Substitutions in a nanobody against an archaeal DUF86 domain-containing protein

Target sequence: MNRDYKLFIEDIKKSIEQIEKYVRDISEEGFKRDLKIQDAVIRRLEIIGEASKKIPKSVRNVNKHINWEALSRYRDFIVHSYFEASLNRIWKRAKEELPKLKDDFKNIKLL

Starting nanobody, numbered sequentially rather than by an antibody scheme: QVQLQESGGGLVQPGGSLRLSCAASGFTKLYPLDYWVRQAPEKGLEWVSTILYYSGATYYKDSVKGRFTVSRDNAKNTLYLQMNSLKPEDAAQYYCAKVSRSDDDYGSFSDSRGQGTQVTVSS

Backbone model:
């Protein structure tokens, strides 16, 4: 078993917490006007996606309440030619999806 | 309106290197992302690389990761793509792109591409 996966779990948890802090007190319009916050959120979403790919199948199999496939695609926004559509999806992910993901990782089973 | 001019393409042998440049002018707003995209004959546009404005974080299509390096010189308003270990499948017209954002319109962004620069890899 790869012992290093616990560090990737912590990277995911920390990144969720940081995004939550970044967007706590801003509106969607404020987010779309703030390049610094956009950059910070984009970077944290990429960390989540890449770290999730490094979680062993054995750990993923005992944590099926987590949608691992969806996490692995968290950086797909960077392949879009229409950045405004990407900003809408990034905002929805940060404000609507990550609170649920935080709860999912709260009870993660480690091997 | 932003104006983009790509340069640095040419003919190389497999394994060779090229450095593409993208000079930008006419900026009126900040852009969060700079892209490199490419188009081979009879194919659609293919994303190659992205660099974020504030952090400078870089992202690559898997097939070019480790061979290509995107960078930006903000003082010169110039984006670069260093291409090493070139393969026949990398042959394409290469474009840089920026997504502009209207202060009064969140529906769409205009982006501009120049004429592109041709990369040809002899077999």
């Amino acid at each position: 078993m790869n012992r290093d996966y616990k560090l990737f779990i912590e990277d995911i948890k920390k990144s969720i917490e940081q995004i939550e802090k970044y967007v706590r007190d801003i509106s969607e319009e404020g987010f779309k006007r703030d390049l610094k916050i956009q950059d910070a959120v984009i970077r944290r979403l990429e960390i989540i996606g890449e770290a999730s790919k490094k979680i062993p199948k054995s750990v993923r199999n005992v944590n099926k309440h987590i949608n691992w496939e969806a996490l692995s695609r968290y950086r797909d926004f960077i392949v879009h030619s229409y950045f405004e559509a990407s900003l809408n999806r990034i905002w929805k992910r940060a404000k609507e999806e990550l609170p649920k993901l935080k709860d999912d990782f709260k009870n993660i089973k480690l091997l | 309106q932003v104006q983009l001019q790509e340069s640095g393409g040419g003919l190389v042998q497999p394994g060779g290197s090229l450095r593409l440049s993208c000079a930008a002018s006419g900026f009126t707003k900040l852009y969060p992302l700079d892209y490199w995209v490419r188009q081979a004959p009879e194919k659609g546009l293919e994303w190659v690389s992205t660099i974020l404005y504030y952090s400078g974080a870089t992202y690559y299509k898997d097939s070019v990761k480790g061979r290509f390096t995107v960078s930006r010189d903000n003082a010169k308003n110039t984006l670069y793509l260093q291409m090493n270990s070139l393969k026949p499948e990398d042959a394409a017209q290469y474009y840089c792109a920026k997504v502009s954002r209207s202060d009064d319109d969140y529906g769409s962004f205009s982006d501009s591409r120049g004429q592109g620069t041709q990369v040809t890899v002899s077999s």

All structures and binding effects here come from computation, not measurement.

1. Problem: Binder Leu52 in CDR2 touches target Asp39 and Ile42, and Tyr106 in CDR3 touches target Glu29. Could L52A+Y106N weaken the interaction? Solution: Yes, it is predicted to. No reliable pose emerges. Both substitutions shrink a side chain and may remove packing, but their effects cannot be separated. The starting design remains the parent sequence, which changes only when a trial improves on it.

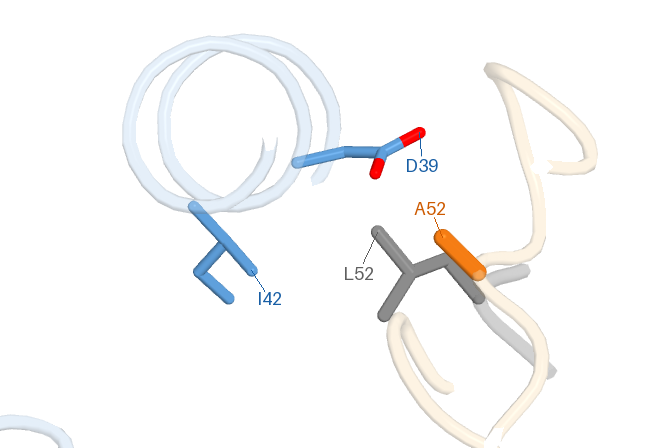
L52A beside target Asp39 and Ile42, with the old side chain gray, the new one orange and target residues blue. In every panel, a dashed line is a polar contact in that particular model; only those that persist from model to model count as bonds in the text.

2. Problem: Binder Thr50 in CDR2 hydrogen-bonds to the backbone of target Ile78. Is there any binding penalty from T50N? Solution: Yes, a penalty is predicted. The variant cannot be placed with confidence. Asparagine can also hydrogen-bond, but its longer reach may not suit this spot.

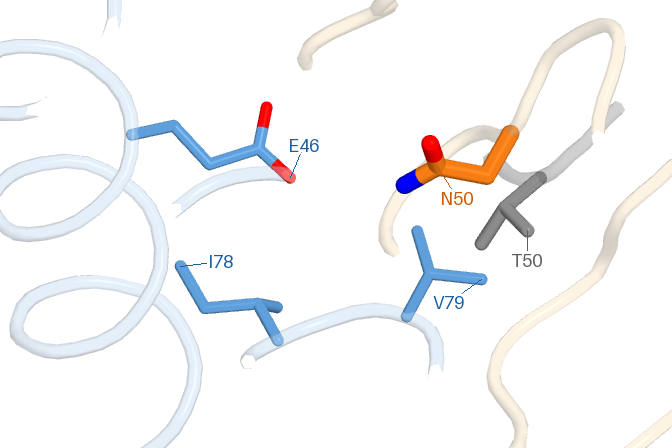
T50N with target Glu46, Ile78 and Val79.

3. Problem: Binder Tyr54 in CDR2 lies against target Lys36 and Asp39, and its backbone hydrogen-bonds to the latter. Does Y54R bind more tightly or more loosely than the parent sequence? Solution: Far more loosely, by prediction. There is no dependable pose, though arginine's positive charge may be unwelcome beside target Lys36.

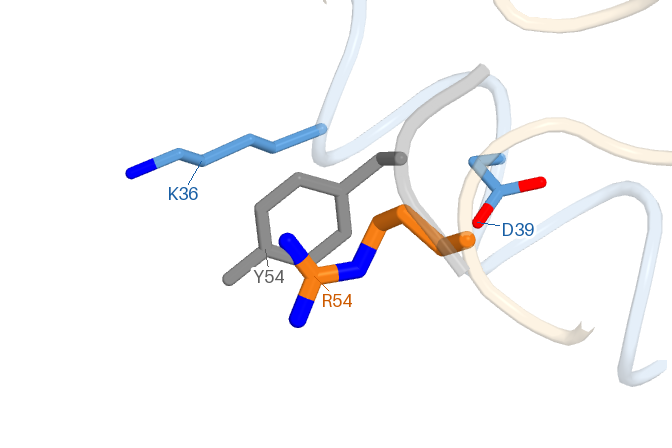
Y54R with target Lys36 and Asp39.

4. Problem: Binder Pro32 in CDR1 touches target Leu35, while Phe109 in CDR3 grazes target Leu87. Does P32L+F109W bind less well than the parent sequence? Solution: No, it is predicted to bind better, and both substitutions carry forward. The leucine meets target Ile42 and Phe77, the tryptophan meets target Leu35 and Leu87, and binder Tyr54 also reaches target Leu35. The larger side chains probably bury more hydrophobic surface, though neither can be credited alone.

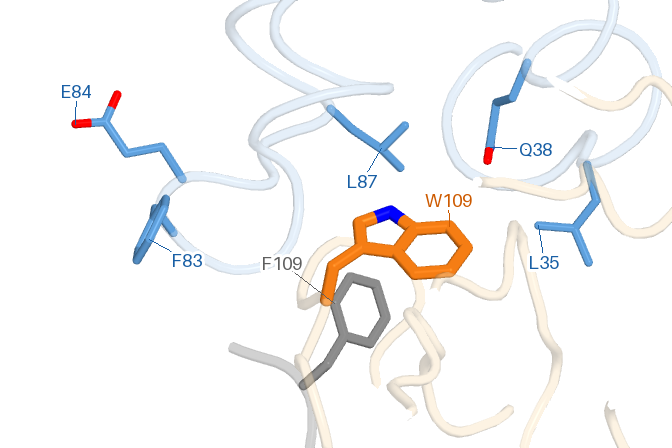
F109W with target Leu35, Gln38, Phe83 and Leu87.

5. Problem: Binder Val99 in CDR3 only brushes target Ser81 and Ala85. Does V99F help or hurt? Solution: Neither, in the model, so valine stays. Phenylalanine merely skims target Ala85, suggesting that its extra bulk finds little to cover.

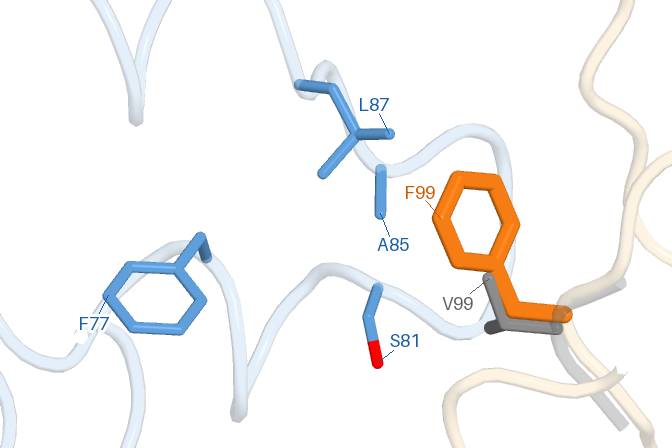
V99F with target Phe77, Ser81, Ala85 and Leu87.

6. Problem: Binder Leu52 now touches target Asp39, Ile42 and Arg43, and binder Tyr54 touches target Leu35, Lys36 and Asp39. Could L52E+Y54E weaken the interaction? Solution: Yes, a large loss is predicted. No trustworthy pose results. Two carboxylates near target Asp39 plausibly bring repulsion and sacrifice hydrophobic packing, despite the positive residues nearby.

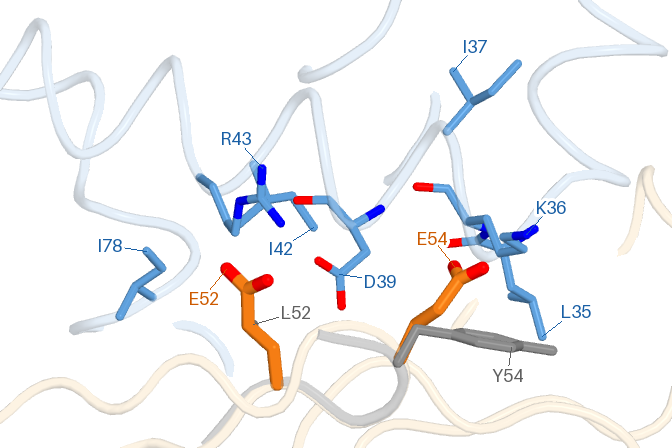
L52E+Y54E laid onto the parent's pose, with target Leu35, Lys36, Asp39, Ile42 and Arg43.

7. Problem: Binder Tyr54 rests on target Leu35, Lys36 and Asp39, with a backbone hydrogen bond to the last. Is there any penalty from Y54H? Solution: None is predicted, and no bonus either, so tyrosine stays. Histidine keeps all but the Leu35 contact. A smaller, largely neutral ring seems sufficient here.

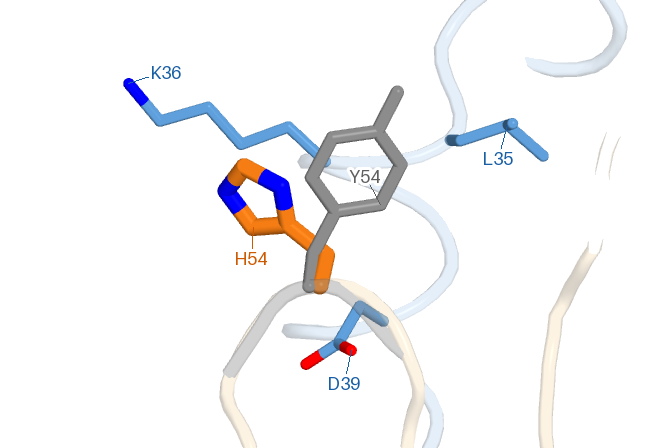
Y54H with target Leu35, Lys36 and Asp39.

8. Problem: Binder Tyr59 in CDR2 sits against target Glu46 and Ile78. Does Y59D bind more tightly or more loosely? Solution: Neither; predicted binding is similar, and the parent sequence stands. In a shifted pose, aspartate forms a salt bridge with target Arg75 but lies near the negative target Glu46. Binder Trp47 and Thr50 lose their hydrogen bonds to target Ile78, while binder Leu32 and Leu33 gain packing. The gains and losses may cancel.

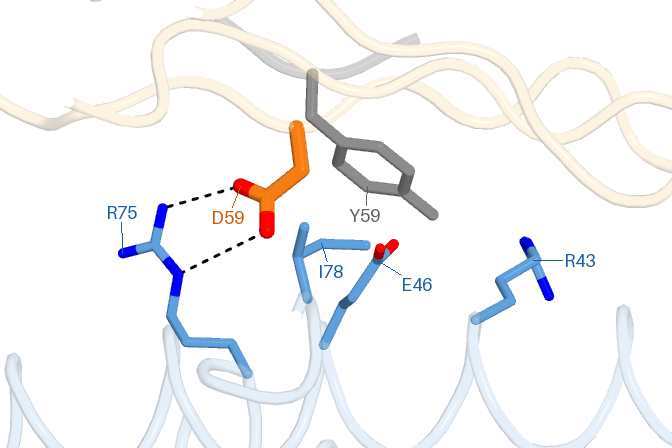
Y59D with target Arg43, Glu46, Arg75 and Ile78.

9. Problem: Binder Ser55 in CDR2 hydrogen-bonds to target Asp39 through both backbone and side chain, and touches target Arg43. Binder Tyr59 contacts target Glu46 and Ile78. Does S55Y+Y59E bind less well? Solution: Yes, predicted binding is far weaker. With the pose uncertain, crowding by the new tyrosine and repulsion between glutamate and target Glu46 are only possibilities.

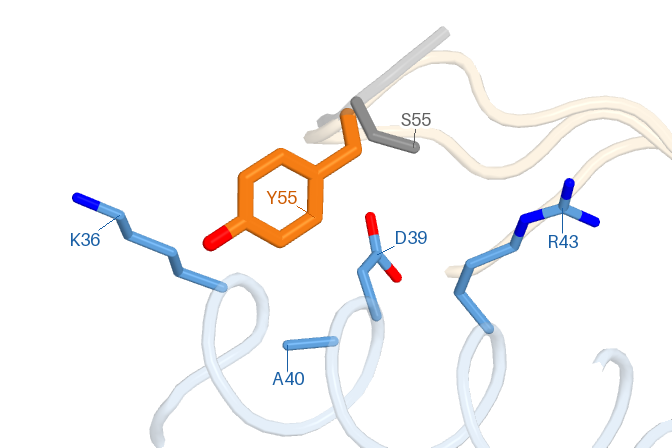
S55Y with target Lys36, Asp39, Ala40 and Arg43.

10. Problem: Binder Ser55 bonds to target Asp39 and touches Arg43, while binder Trp109 covers target Leu35 and Leu87. Does S55K+W109F help or hurt? Solution: It hurts predicted binding badly. Lysine keeps only the backbone bond, forming no salt bridge with target Asp39. Phenylalanine retains target Leu87, but both it and binder Tyr54 lack contact with target Leu35. Either substitution could be responsible.

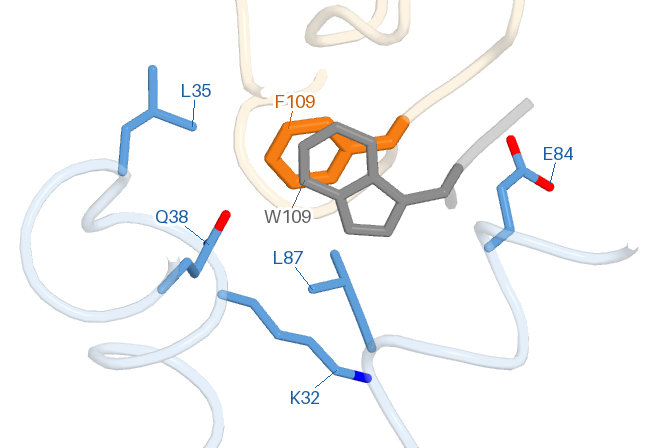
W109F with target Lys32, Leu35, Gln38 and Leu87.

11. Problem: Binder Asp111 in CDR3 makes only glancing contact with target Ser81 and Tyr82. Could D111V weaken the interaction? Solution: Unlikely; it is expected to strengthen it, and joins the parent sequence. Valine settles against target Tyr82. Binder Ser55 gains a hydrogen bond to target Arg43, while binder Trp47 loses its bond to target Ile78. A nonpolar side chain probably suits the aromatic ring better than a carboxylate, which is costly to strip of water.

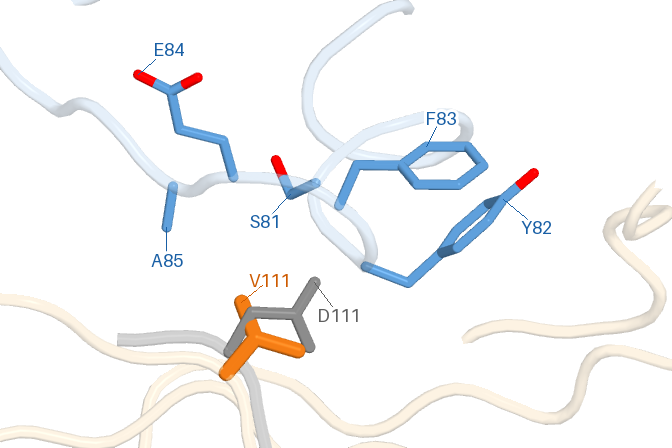
D111V with target Ser81, Tyr82 and Phe83.

12. Problem: Binder Ser55 now hydrogen-bonds to both Asp39 and Arg43 of the target. Is there any penalty from S55N? Solution: Yes, a large computed penalty. Asparagine touches target Asp39 and keeps the backbone bond, but both side-chain bonds vanish, and binder Leu52 and Ala57 lose target Arg43. Serine's small hydroxyl seems to fit where a larger amide cannot.

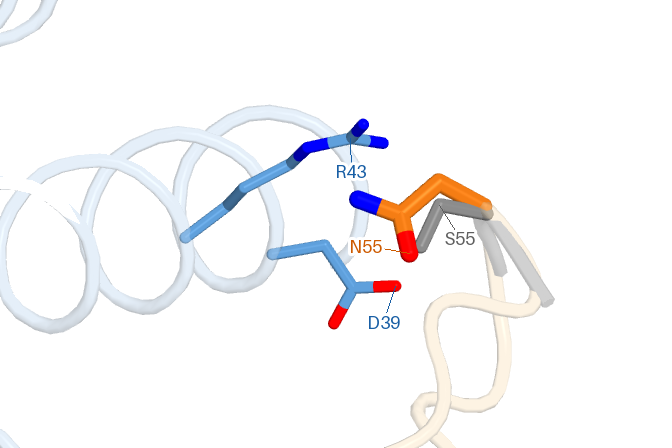
S55N with target Asp39 and Arg43.

13. Problem: Binder Tyr59 still contacts target Glu46 and Ile78. Does Y59H bind more tightly or more loosely? Solution: Far more loosely, the model predicts. Histidine keeps only target Glu46. Binder Leu32 and Leu33 leave target Phe77 and binder Thr50 loses its hydrogen bond, although binder Tyr60 and Asp62 engage target Arg75. Poorer hydrophobic coverage may matter, but Y59D also gives up Ile78 contact and the Thr50 bond without penalty, so those two losses alone do not explain it.

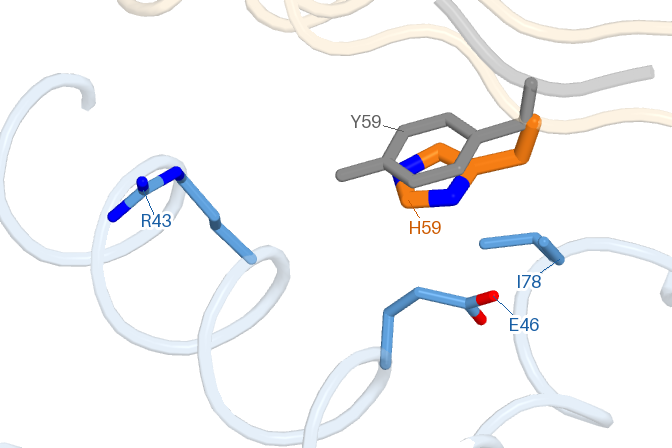
Y59H with target Arg43, Glu46 and Ile78.

14. Problem: Binder Leu33 in CDR1 leans on target Phe77. Does L33F bind less well than the parent sequence? Solution: Yes, much less well in the prediction. Phenylalanine finds no stable target contact. Binder Leu32 trades target Phe77 for Leu35, Gln38 and Asp39, and binder Thr50 and Ser55 each lose a hydrogen bond. The ring may be too bulky to preserve the local fit.

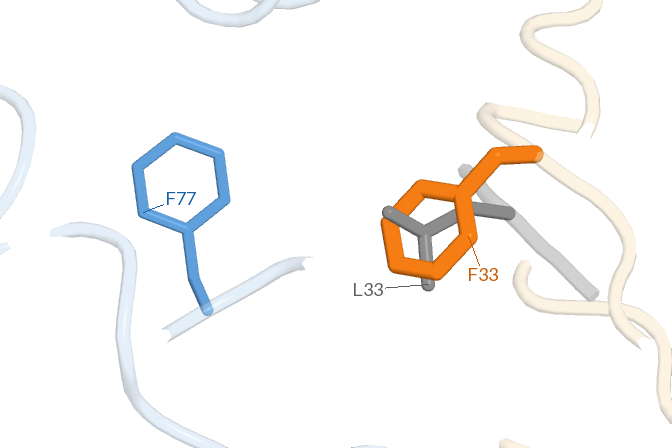
L33F with target Phe77.

15. Problem: With binder Tyr59 lying against target Glu46 and Ile78, does Y59W help or hurt? Solution: Neither, as computed, so tyrosine stays. The pose shifts, and tryptophan meets target Ile42 and Glu46. Binder Leu32 moves from target Phe77 to Leu35, Gln38 and Asp39, while binder Tyr35 and Val37 lose target Tyr82. New packing apparently offsets what is lost.

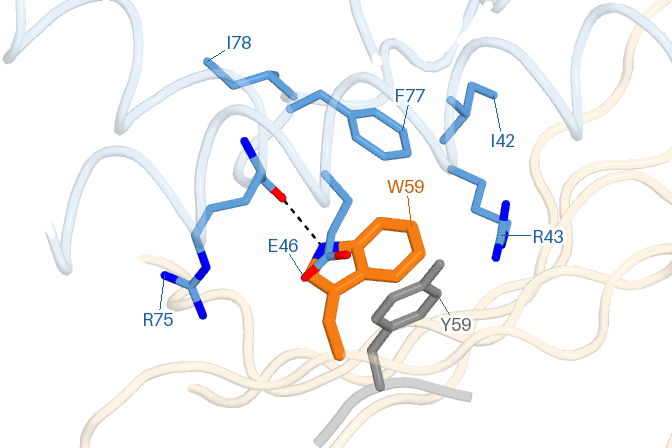
Y59W with target Ile42, Glu46, Phe77 and Ile78.

16. Problem: Binder Thr50 touches target Ile78 and hydrogen-bonds to its backbone. Could T50P weaken the interaction? Solution: Yes, severe weakening is predicted. No convincing pose is found. Proline lacks both the hydroxyl and a backbone NH, so it may distort the binder's strand as well as remove the bond.

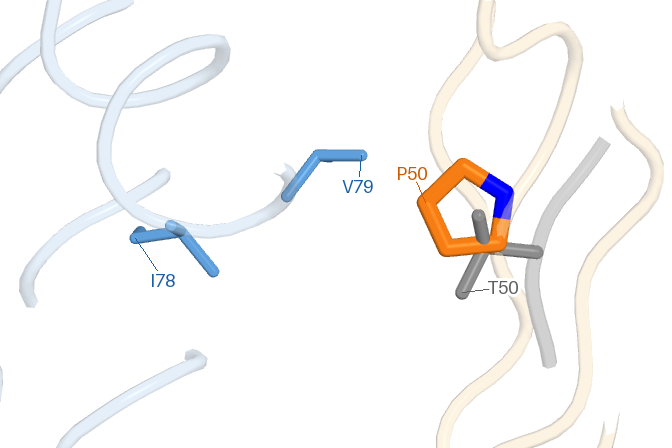
T50P with target Ile78 and Val79.

17. Problem: Binder Tyr35 in CDR1 hydrogen-bonds to the backbones of target Phe77, Ile78 and Ser81, and to that serine's side chain. It also nestles against target Ile78, Val79, Ser81 and Tyr82. Is there any penalty from Y35R? Solution: Yes, a heavy predicted penalty. The pose moves, arginine only grazes target Tyr82, and binder Leu32 loses target Ile42 and Phe77. A flexible, charged chain probably cannot replace a rigid ring holding a hydroxyl in place, even with new contacts elsewhere.

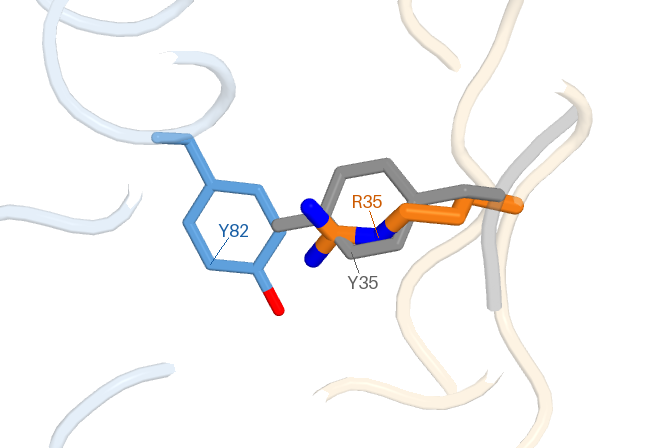
Y35R with target Tyr82, the parent binder laid onto the new pose.

18. Problem: Binder Leu52 touches target Asp39 and Arg43, and binder Val111 touches target Tyr82. Does L52Y+V111F bind more tightly or more loosely? Solution: Far more loosely, by prediction. The pose is unresolved. Either ring might overfill its site, but this trial cannot say which.

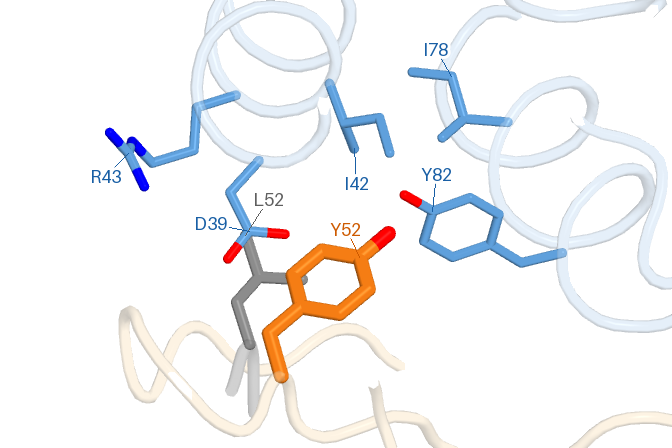
L52Y with target Asp39, Ile42, Arg43 and Ile78.

The best design carries P32L+F109W+D111V and is predicted to bind far better than the start, with moderate confidence in its modelled interface.

Final sequence: QVQLQESGGGLVQPGGSLRLSCAASGFTKLYLLDYWVRQAPEKGLEWVSTILYYSGATYYKDSVKGRFTVSRDNAKNTLYLQMNSLKPEDAAQYYCAKVSRSDDDYGSWSVSRGQGTQVTVSS

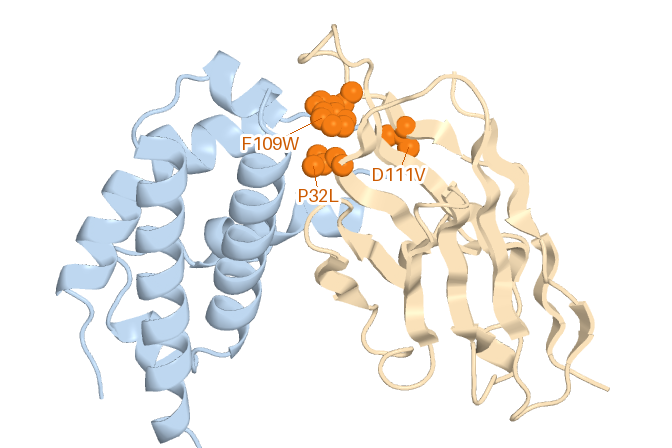
The final complex, with the target pale blue, the binder pale orange and side chains that differ from the start as orange spheres.

The predictions favor nonpolar side chains over this target's hydrophobic surfaces: binder Leu32 on target Ile42 and Phe77, binder Leu33 on target Phe77, binder Trp109 on target Leu35 and Leu87, and binder Val111 on target Tyr82. The benefit of binder Leu32 and Trp109 is seen only as a pair.

They also favor keeping precisely placed hydroxyls. Binder Tyr35 and Thr50 bond to the target backbone around Ile78, and the small binder Ser55 bridges target Asp39 and Arg43. Binder position 54 accepts tyrosine or histidine, and position 59 tolerates aspartate or tryptophan, with a shifted pose, but not histidine.

On the binder, the predictions argue against arginine at 35 or 54, asparagine or proline at 50, and extra bulk at 33 or 55. They also favor leaving Leu52 alone and keeping acidic side chains away from target Asp39, although that evidence comes only from paired substitutions.